A glutamine in an exposed loop sits at the heart of this site, touched by both chains of an antibody and surrounded by isoleucines, a proline and a glutamate. It belongs to our target, a U-box domain-containing protein from Streblomastix strix.

Here is the target sequence: MNEGFICPITQEIMVDPVIAEDGISYEREAIVDWLKVNKTSPITRQRMSGRLQPDLELKKKIEYKN

And here is the starting antibody Fv: VH: QVQLVQSGAEVKKPGSSVKVSCKASGGTISNSVISWVRQAPGQGLEWMGWIVVIFGTTNYAQKFQGRVIITADESSNTAYMELNSLKSEDTAVYYCAKEDIKQGPDGRYRIDYDRDIWGQGTMVTVSS VL: DIVLTQTPLSLPVSLGDQASISCRSSQSLYHKNIPTFLHWYLQKPGQSPKLLIYKASNRASGVPDRFSGSGSGTDFTLKISRVEAEDLGVYFCSQNFNFKFRTFGAGTKLELK

Predicted complex (target, then binder):
Amino acid sequence: MNEGFICPITQEIMVDPVIAEDGISYEREAIVDWLKVNKTSPITRQRMSGRLQPDLELKKKIEYKN
Amino acid sequence: QVQLVQSGAEVKKPGSSVKVSCKASGGTISNSVISWVRQAPGQGLEWMGWIVVIFGTTNYAQKFQGRVIITADESSNTAYMELNSLKSEDTAVYYCAKEDIKQGPDGRYRIDYDRDIWGQGTMVTVSS
Amino acid sequence: DIVLTQTPLSLPVSLGDQASISCRSSQSLYHKNIPTFLHWYLQKPGQSPKLLIYKASNRASGVPDRFSGSGSGTDFTLKISRVEAEDLGVYFCSQNFNFKFRTFGAGTKLELK
């Protein structure tokens, strides 16, 4: 399973990645805005809450590769 | 001027594998997304997957998950697509396509779709 | 997967005609403050596909201004104001809304009557 360094919503290299309940990392601002109007994963379409956790490991990998 | 040159046509037996190469010249693949798209004779375009070269990350279309492997070798400026367990319905022209990742005015890095470049295609024929 | 349905599948024209090609997405491609990742390609006979329009409405470099893209949400249109011989071929819409997966429409063949 590949790790996403590019936000699925913005299609930009993430600066502030967060993990949503679907286990996928997104740019924080993008997934927060998505979940204000959609109560589902952008990818799986399954219902999920607005619970988000920083993806600090991915953030380090992005900063190292950039 | 950036160009993508693909390896030559191949004739394969069912059950075998094929590995198609896609070499860039006039630019680097390192800051690129490389997609593989195929087209069966007389048919439309079918996306197989992509690789974000700098990160080495891949996504595959569900149909090809488990049969396709997309890789890139930055030192040779070449991307590869390997398709395993070939069947007659895999007979198609296989294209690579390159899109650059560029920094925008806001400092964010994103895909520059305006720099979309395709290879010439590689015919793969699977017959017994 | 997001299914893109193109209509018509074949579009016979005379040179100089206006042409209009529709692409309908099975899911909305709209998200506030995010570009609409819907693109149009032309594949001329014997050639690789070439990008015409990206992000619904932006012409790629070198594409004549007789080509325009429009639409939002689920319904998208490519228009050619005056068809020229070099415009003949198969037009595909493509989406990569969530970036993890890309799909193509089945194509619309623009051909002479």

Every structure and binding outcome we discuss is a computational prediction, not a measured result. Numbering runs sequentially along each chain, not by an antibody scheme.

That glutamine is target Gln11. The heavy-chain CDR3 loop runs alongside it and target Glu12 and Ile13, while heavy-chain CDR2 covers target Phe5. The light-chain loops reach target Ile6, Ile9, Trp34 and Ile43. Each trial is compared with the template, our best design so far, which changes only when a variant improves on it.

## Trial 1

We begin with two heavy-chain replacements, Phe55→Met and Asn59→Gly. The phenylalanine lies against target Phe5, Ile13 and Lys65; the asparagine has no steady partner. The variant is less likely to bind, by the model. Methionine no longer reaches Ile13, and polar contacts with target Gln11 and Glu12 disappear elsewhere. A flexible side chain may cover this patch less well than a ring, though glycine could share the blame.

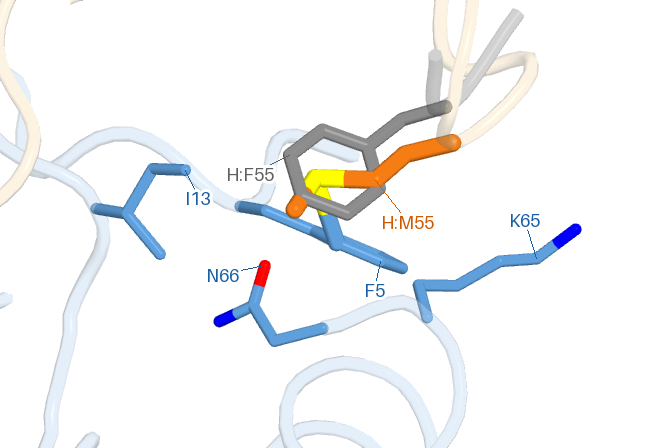
Heavy-chain Phe55→Met, with the old side chain gray, the new one orange, and target Phe5, Ile13 and Lys65 blue. Here and below, any dashes link polar atoms that lie close in one sampled model; the description keeps to bonds found in a majority of the models.

## Trial 2

Next comes heavy-chain Asp106→Asn, removing a negative charge close to target Glu12. The replacement is predicted to be tolerated, with no gain. Asparagine hydrogen-bonds to Glu12, but heavy-chain Arg108 and Arg110 lose their salt bridges to it, so the effects may cancel.

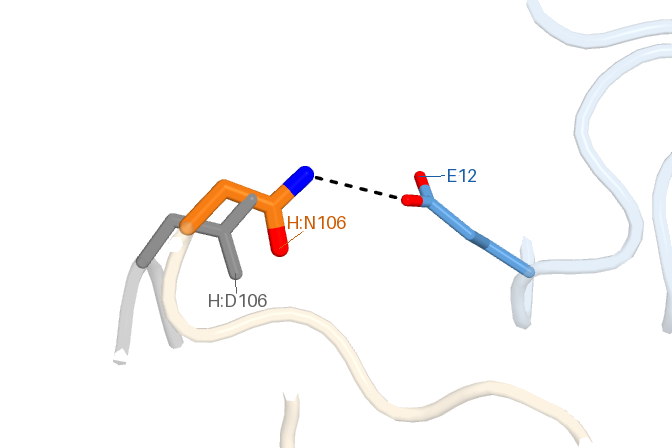
Heavy-chain Asp106→Asn beside target Glu12.

## Trial 3

Heavy-chain Asn59→Gln lengthens a side chain with no lasting hold on the target. By the model, binding is about as likely as before. Glutamine finds no steady partner either, which probably explains it.

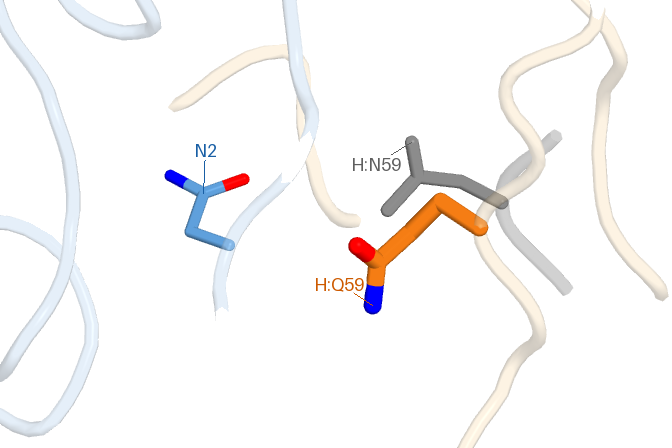
Heavy-chain Asn59→Gln near target Asn2.

## Trial 4

Light-chain Phe97→Tyr adds a hydroxyl to a residue that leans on target Trp34 and hydrogen-bonds through its backbone to target Gln11. Expected binding is essentially unchanged. Tyrosine loses that bond but still meets Trp34, so either ring seems to serve.

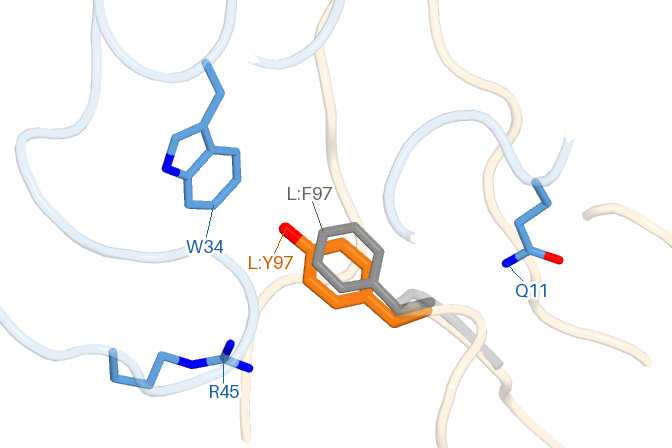
Light-chain Phe97→Tyr with target Gln11, Trp34 and Arg45.

## Trial 5

Now we pair heavy-chain Arg110→Val with light-chain Asn96→Phe. The arginine forms a salt bridge with target Glu12, and the asparagine hydrogen-bonds to target Gln11 through both backbone and side chain. The pair is predicted to be severely damaging, and the model cannot place the antibody reliably. Swapping polar partners for hydrophobic groups is a plausible cause, but we cannot separate the two.

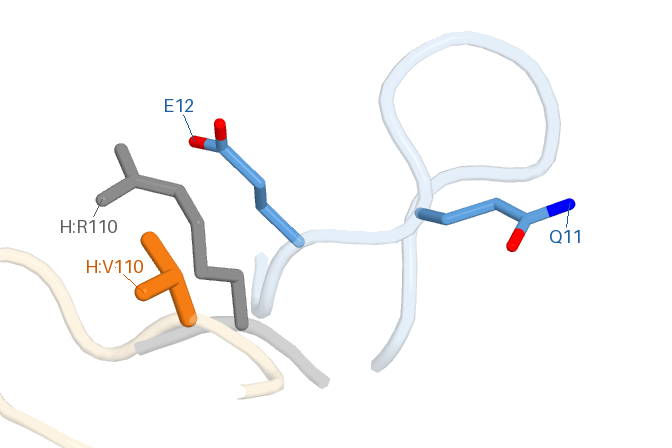
Heavy-chain Arg110→Val with target Gln11 and Glu12.

## Trial 6

Heavy-chain Arg108→Lys comes with light-chain Asn96→Glu. This arginine bridges target Glu12 and Glu27 and touches Val15, while the asparagine holds target Gln11. The result is expected to be a weaker binder, with a pose too uncertain to read. Lysine keeps the charge but offers fewer hydrogen bonds, and glutamate lacks the amide's donor; either might matter.

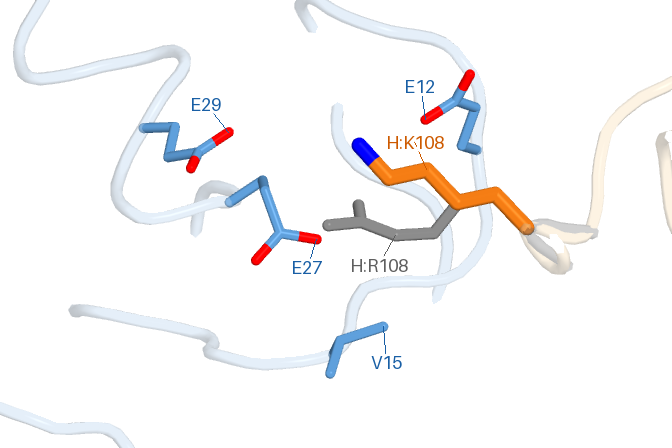
Heavy-chain Arg108→Lys among target Glu12, Val15, Glu27 and Glu29.

## Trial 7

Take heavy-chain Arg108→Leu, at the same acidic patch, and light-chain Phe37→Leu, where the ring rests on target Gln11. By the model, this variant is far less likely to bind. Again we have no trustworthy structure, so lost charge pairing and reduced cover for Gln11 remain guesses.

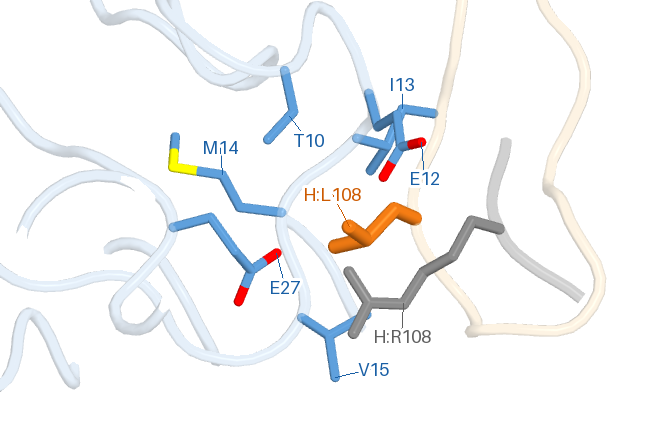
Heavy-chain Arg108→Leu, laid onto the template's pose, with target Glu12, Val15 and Glu27.

## Trial 8

Still on the starting design, we try heavy-chain Ile111→Val and light-chain His31→Arg. The isoleucine grazes target Gln11, and the histidine sits against target Trp34. Together they are predicted to be advantageous, and both enter the template.

Valine makes a backbone-to-backbone hydrogen bond with Gln11, and heavy-chain Tyr113 settles against that glutamine. Arginine keeps Trp34 and reaches target Ile9, touching it and bonding to its backbone. That longer reach may help, although neither replacement is tested alone.

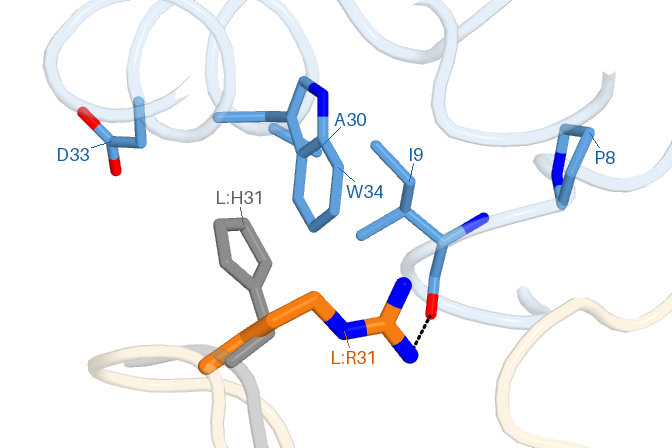
Light-chain His31→Arg with target Pro8, Ile9, Asp33 and Trp34.

## Trial 9

Heavy-chain Tyr113→Asp changes a residue that both covers target Gln11 and hydrogen-bonds to it. We get what is expected to be a weaker binder. Aspartate hardly reaches Gln11, and is probably too short for either job.

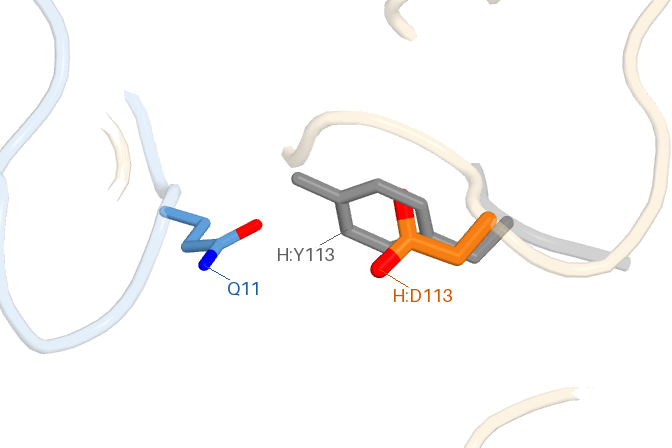
Heavy-chain Tyr113→Asp beside target Gln11.

## Trial 10

Consider light-chain Phe99→Leu. The ring lies across target Ile6, Pro8 and Gln11, and the backbone hydrogen-bonds to that of Pro8. This replacement is predicted to be damaging. Leucine keeps all those partners, and only heavy-chain Arg108 slips off target Val15. The contacts explain little here; perhaps a flat ring fits this surface more closely.

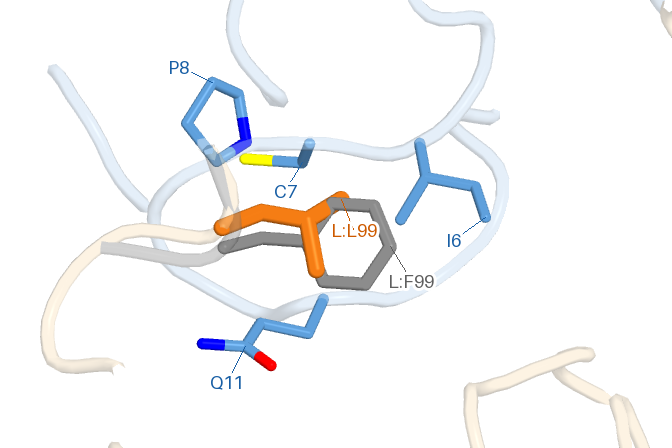
Light-chain Phe99→Leu against target Ile6, Cys7, Pro8 and Gln11.

## Trial 11

Heavy-chain Thr57→Asp puts a charge where threonine touches target Glu3 and Phe5. The variant is more likely to bind, by the model, and becomes the template. Aspartate stays on Phe5 and leaves Glu3, as like charges might. No new contact accounts for the gain.

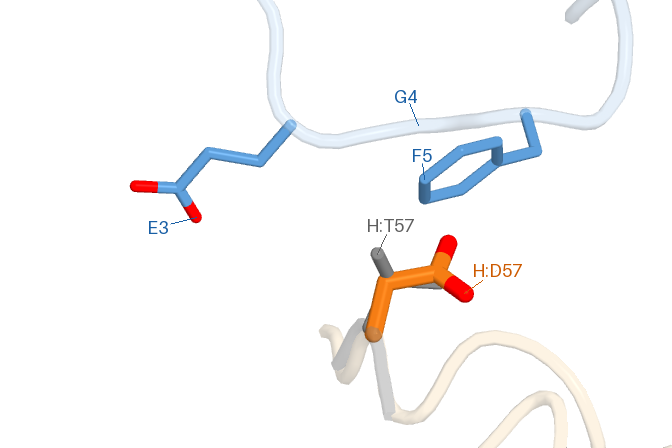
Heavy-chain Thr57→Asp with target Glu3, Gly4 and Phe5.

## Trial 12

Heavy-chain Asp57→Gly removes that side chain from target Phe5, while light-chain Phe99→Val shrinks the one over target Ile6, Pro8 and Gln11. The combination is predicted to be damaging. Glycine only brushes the target, and valine keeps its neighbors but loses the backbone bond to Pro8. The pose shifts, and light-chain Arg31 releases target Ile9. Both positions may help seat the antibody.

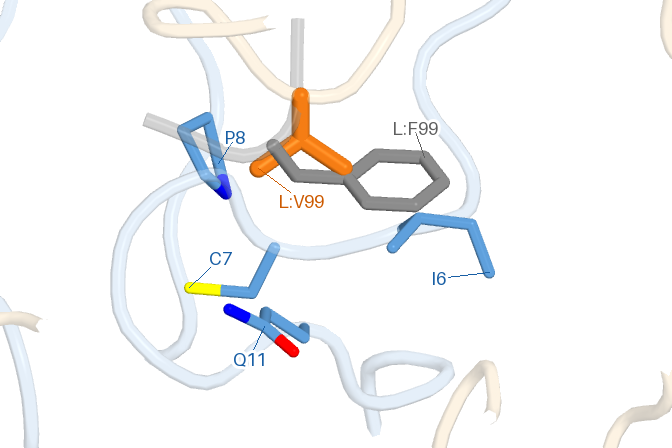
Light-chain Phe99→Val with target Ile6, Pro8 and Gln11.

## Trial 13

Here are two heavy-chain neighbors, Tyr109→Gln and Arg110→Gln. The tyrosine rests on target Ile13 and pairs with its backbone; the arginine bridges to target Glu12. By the model, binding becomes less likely. Both glutamines stay with their partners and the backbone bond survives, but the salt bridge goes. Since trial 2 loses that bridge at no net cost, the missing ring may matter too.

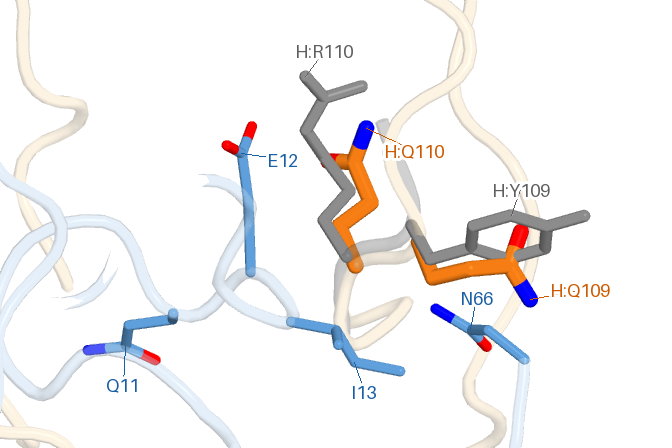
Heavy-chain Tyr109→Gln and Arg110→Gln along target Gln11, Glu12 and Ile13.

## Trial 14

Light-chain Phe97→Tyr returns, alongside light-chain Lys100→Leu. In this template the phenylalanine contacts target Trp34, and the lysine skims target Asn2, Pro8 and Ile24. This is expected to be a stronger binder, and we carry both forward.

Leucine nestles against target Pro8 and Ile43, while tyrosine makes only glancing contacts. Because tyrosine alone changes little in trial 4, the likelier source of the gain is leucine meeting a hydrophobic patch.

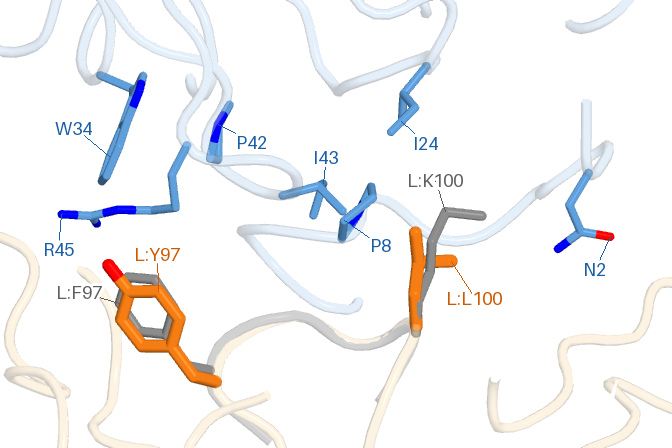
Light-chain Lys100→Leu and Phe97→Tyr with target Pro8, Trp34, Pro42 and Ile43.

## Trial 15

We combine heavy-chain Arg108→Leu, facing target Glu12, Glu27 and Val15, with light-chain Phe99→Trp, over target Ile6, Pro8 and Gln11. A much weaker binder is expected. Leucine touches Glu12 but cannot form salt bridges. Tryptophan keeps the old contacts, yet heavy-chain Val111 and Tyr113 loosen around Gln11, and light-chain Leu100 leaves Pro8. Lost charge, added bulk or both could be responsible.

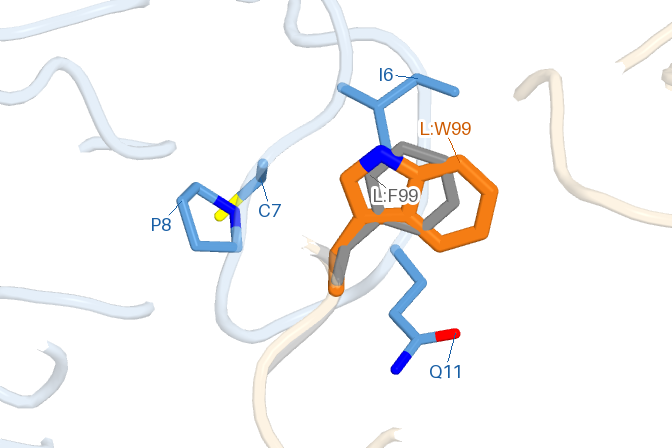
Light-chain Phe99→Trp over target Ile6, Pro8 and Gln11.

## Trial 16

Now heavy-chain Ile54→Ser joins light-chain Phe99→Leu. The isoleucine's backbone bonds to target Lys65, and the phenylalanine covers its patch around target Pro8. The model makes this variant far less likely to bind. Both new residues retain those contacts, but heavy-chain CDR3 loses some of its hold on target Gln11 and Glu12. The drop exceeds that for leucine alone, so serine may contribute, though the template also differs.

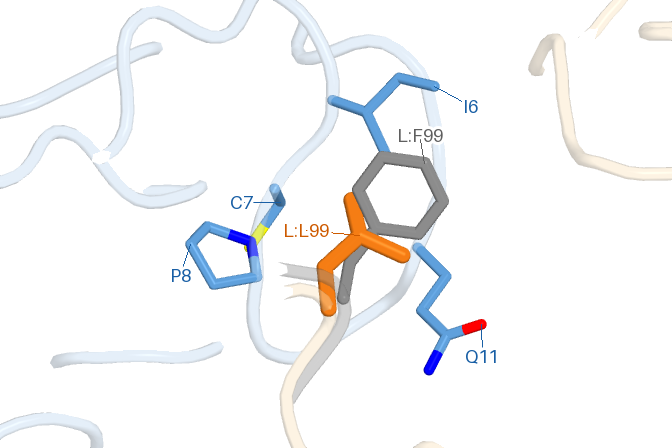
Light-chain Phe99→Leu beside target Ile6, Pro8 and Gln11.

## Trial 17

Light-chain Asn98→Pro alters a residue lying against target Ile43. It is predicted to be severely damaging. Proline keeps Ile43 and even adds target Pro8, while light-chain Arg31 loses its packing against target Ile9. That hardly explains so large a drop. Proline restricts the backbone and removes an amide hydrogen, so it may strain the loop.

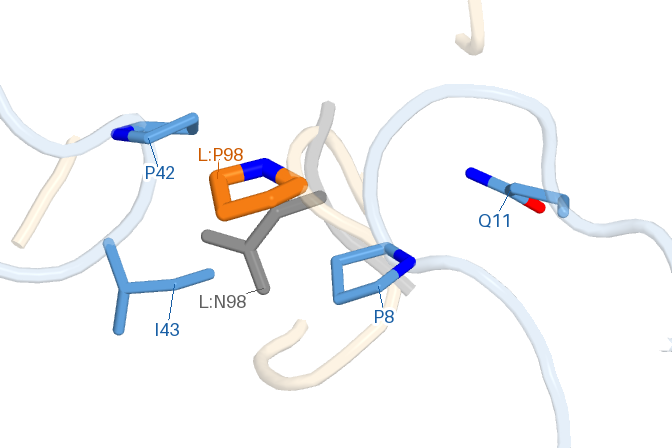
Light-chain Asn98→Pro with target Pro8, Gln11, Pro42 and Ile43.

## Trial 18

We turn to heavy-chain Ile54→Glu and Phe55→His. The isoleucine bonds through its backbone to target Lys65, and the ring spans target Phe5, Ile13 and Lys65. The pair is predicted to be tolerated without improvement, so the template stands. Glutamate keeps the backbone bond. Histidine holds Phe5 and hydrogen-bonds to the backbone of target Glu3, perhaps offsetting its lost packing.

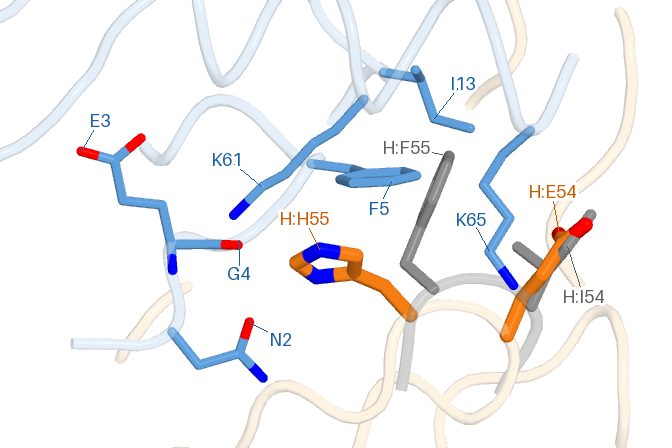
Heavy-chain Ile54→Glu and Phe55→His with target Glu3, Phe5, Ile13 and Lys65.

## What this target wants

Our best design is the one from trial 14, carrying heavy-chain Thr57→Asp and Ile111→Val with light-chain His31→Arg, Phe97→Tyr and Lys100→Leu. By the model it is far more likely to bind than the start, though confidence in its interface is only moderate.

Its sequence is: VH: QVQLVQSGAEVKKPGSSVKVSCKASGGTISNSVISWVRQAPGQGLEWMGWIVVIFGDTNYAQKFQGRVIITADESSNTAYMELNSLKSEDTAVYYCAKEDIKQGPDGRYRVDYDRDIWGQGTMVTVSS VL: DIVLTQTPLSLPVSLGDQASISCRSSQSLYRKNIPTFLHWYLQKPGQSPKLLIYKASNRASGVPDRFSGSGSGTDFTLKISRVEAEDLGVYFCSQNYNFLFRTFGAGTKLELK

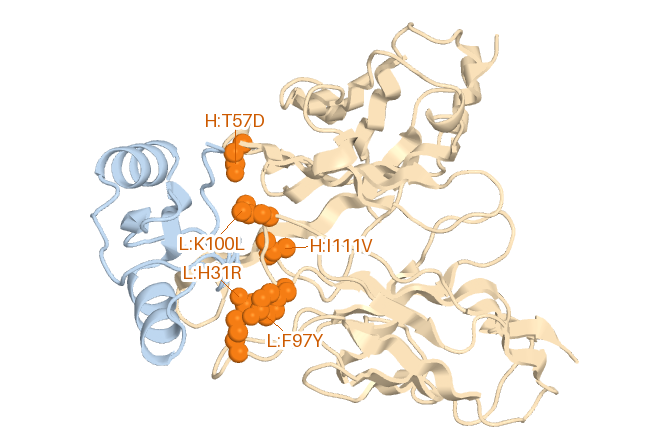
The final complex, with the target pale blue, the antibody pale orange and side chains that differ from the start as orange spheres.

The predictions favor surrounding target Gln11 with rings and hydrogen-bonding groups: heavy-chain Tyr113, the backbone of heavy-chain Val111, and light-chain Phe37 and Asn96. Opposite the target's acidic patch at Glu12 and Glu27, they favor keeping heavy-chain Arg108 and Arg110, although that evidence comes entirely from paired replacements.

Around target Pro8, they favor a close hydrophobic fit, with phenylalanine at light-chain 99 and probably leucine at 100. Light-chain Arg31 appears to suit the span between target Ile9 and Trp34. Beside target Phe5, the preference is for a ring at heavy-chain 55 and aspartate at 57.

They disfavor aspartate at heavy-chain 113, proline at light-chain 98, and every tested variant that gives up light-chain Phe99. At those two light-chain positions, a replacement can keep every neighbor and still lower predicted binding, so consider side-chain shape and backbone freedom along with what a residue touches.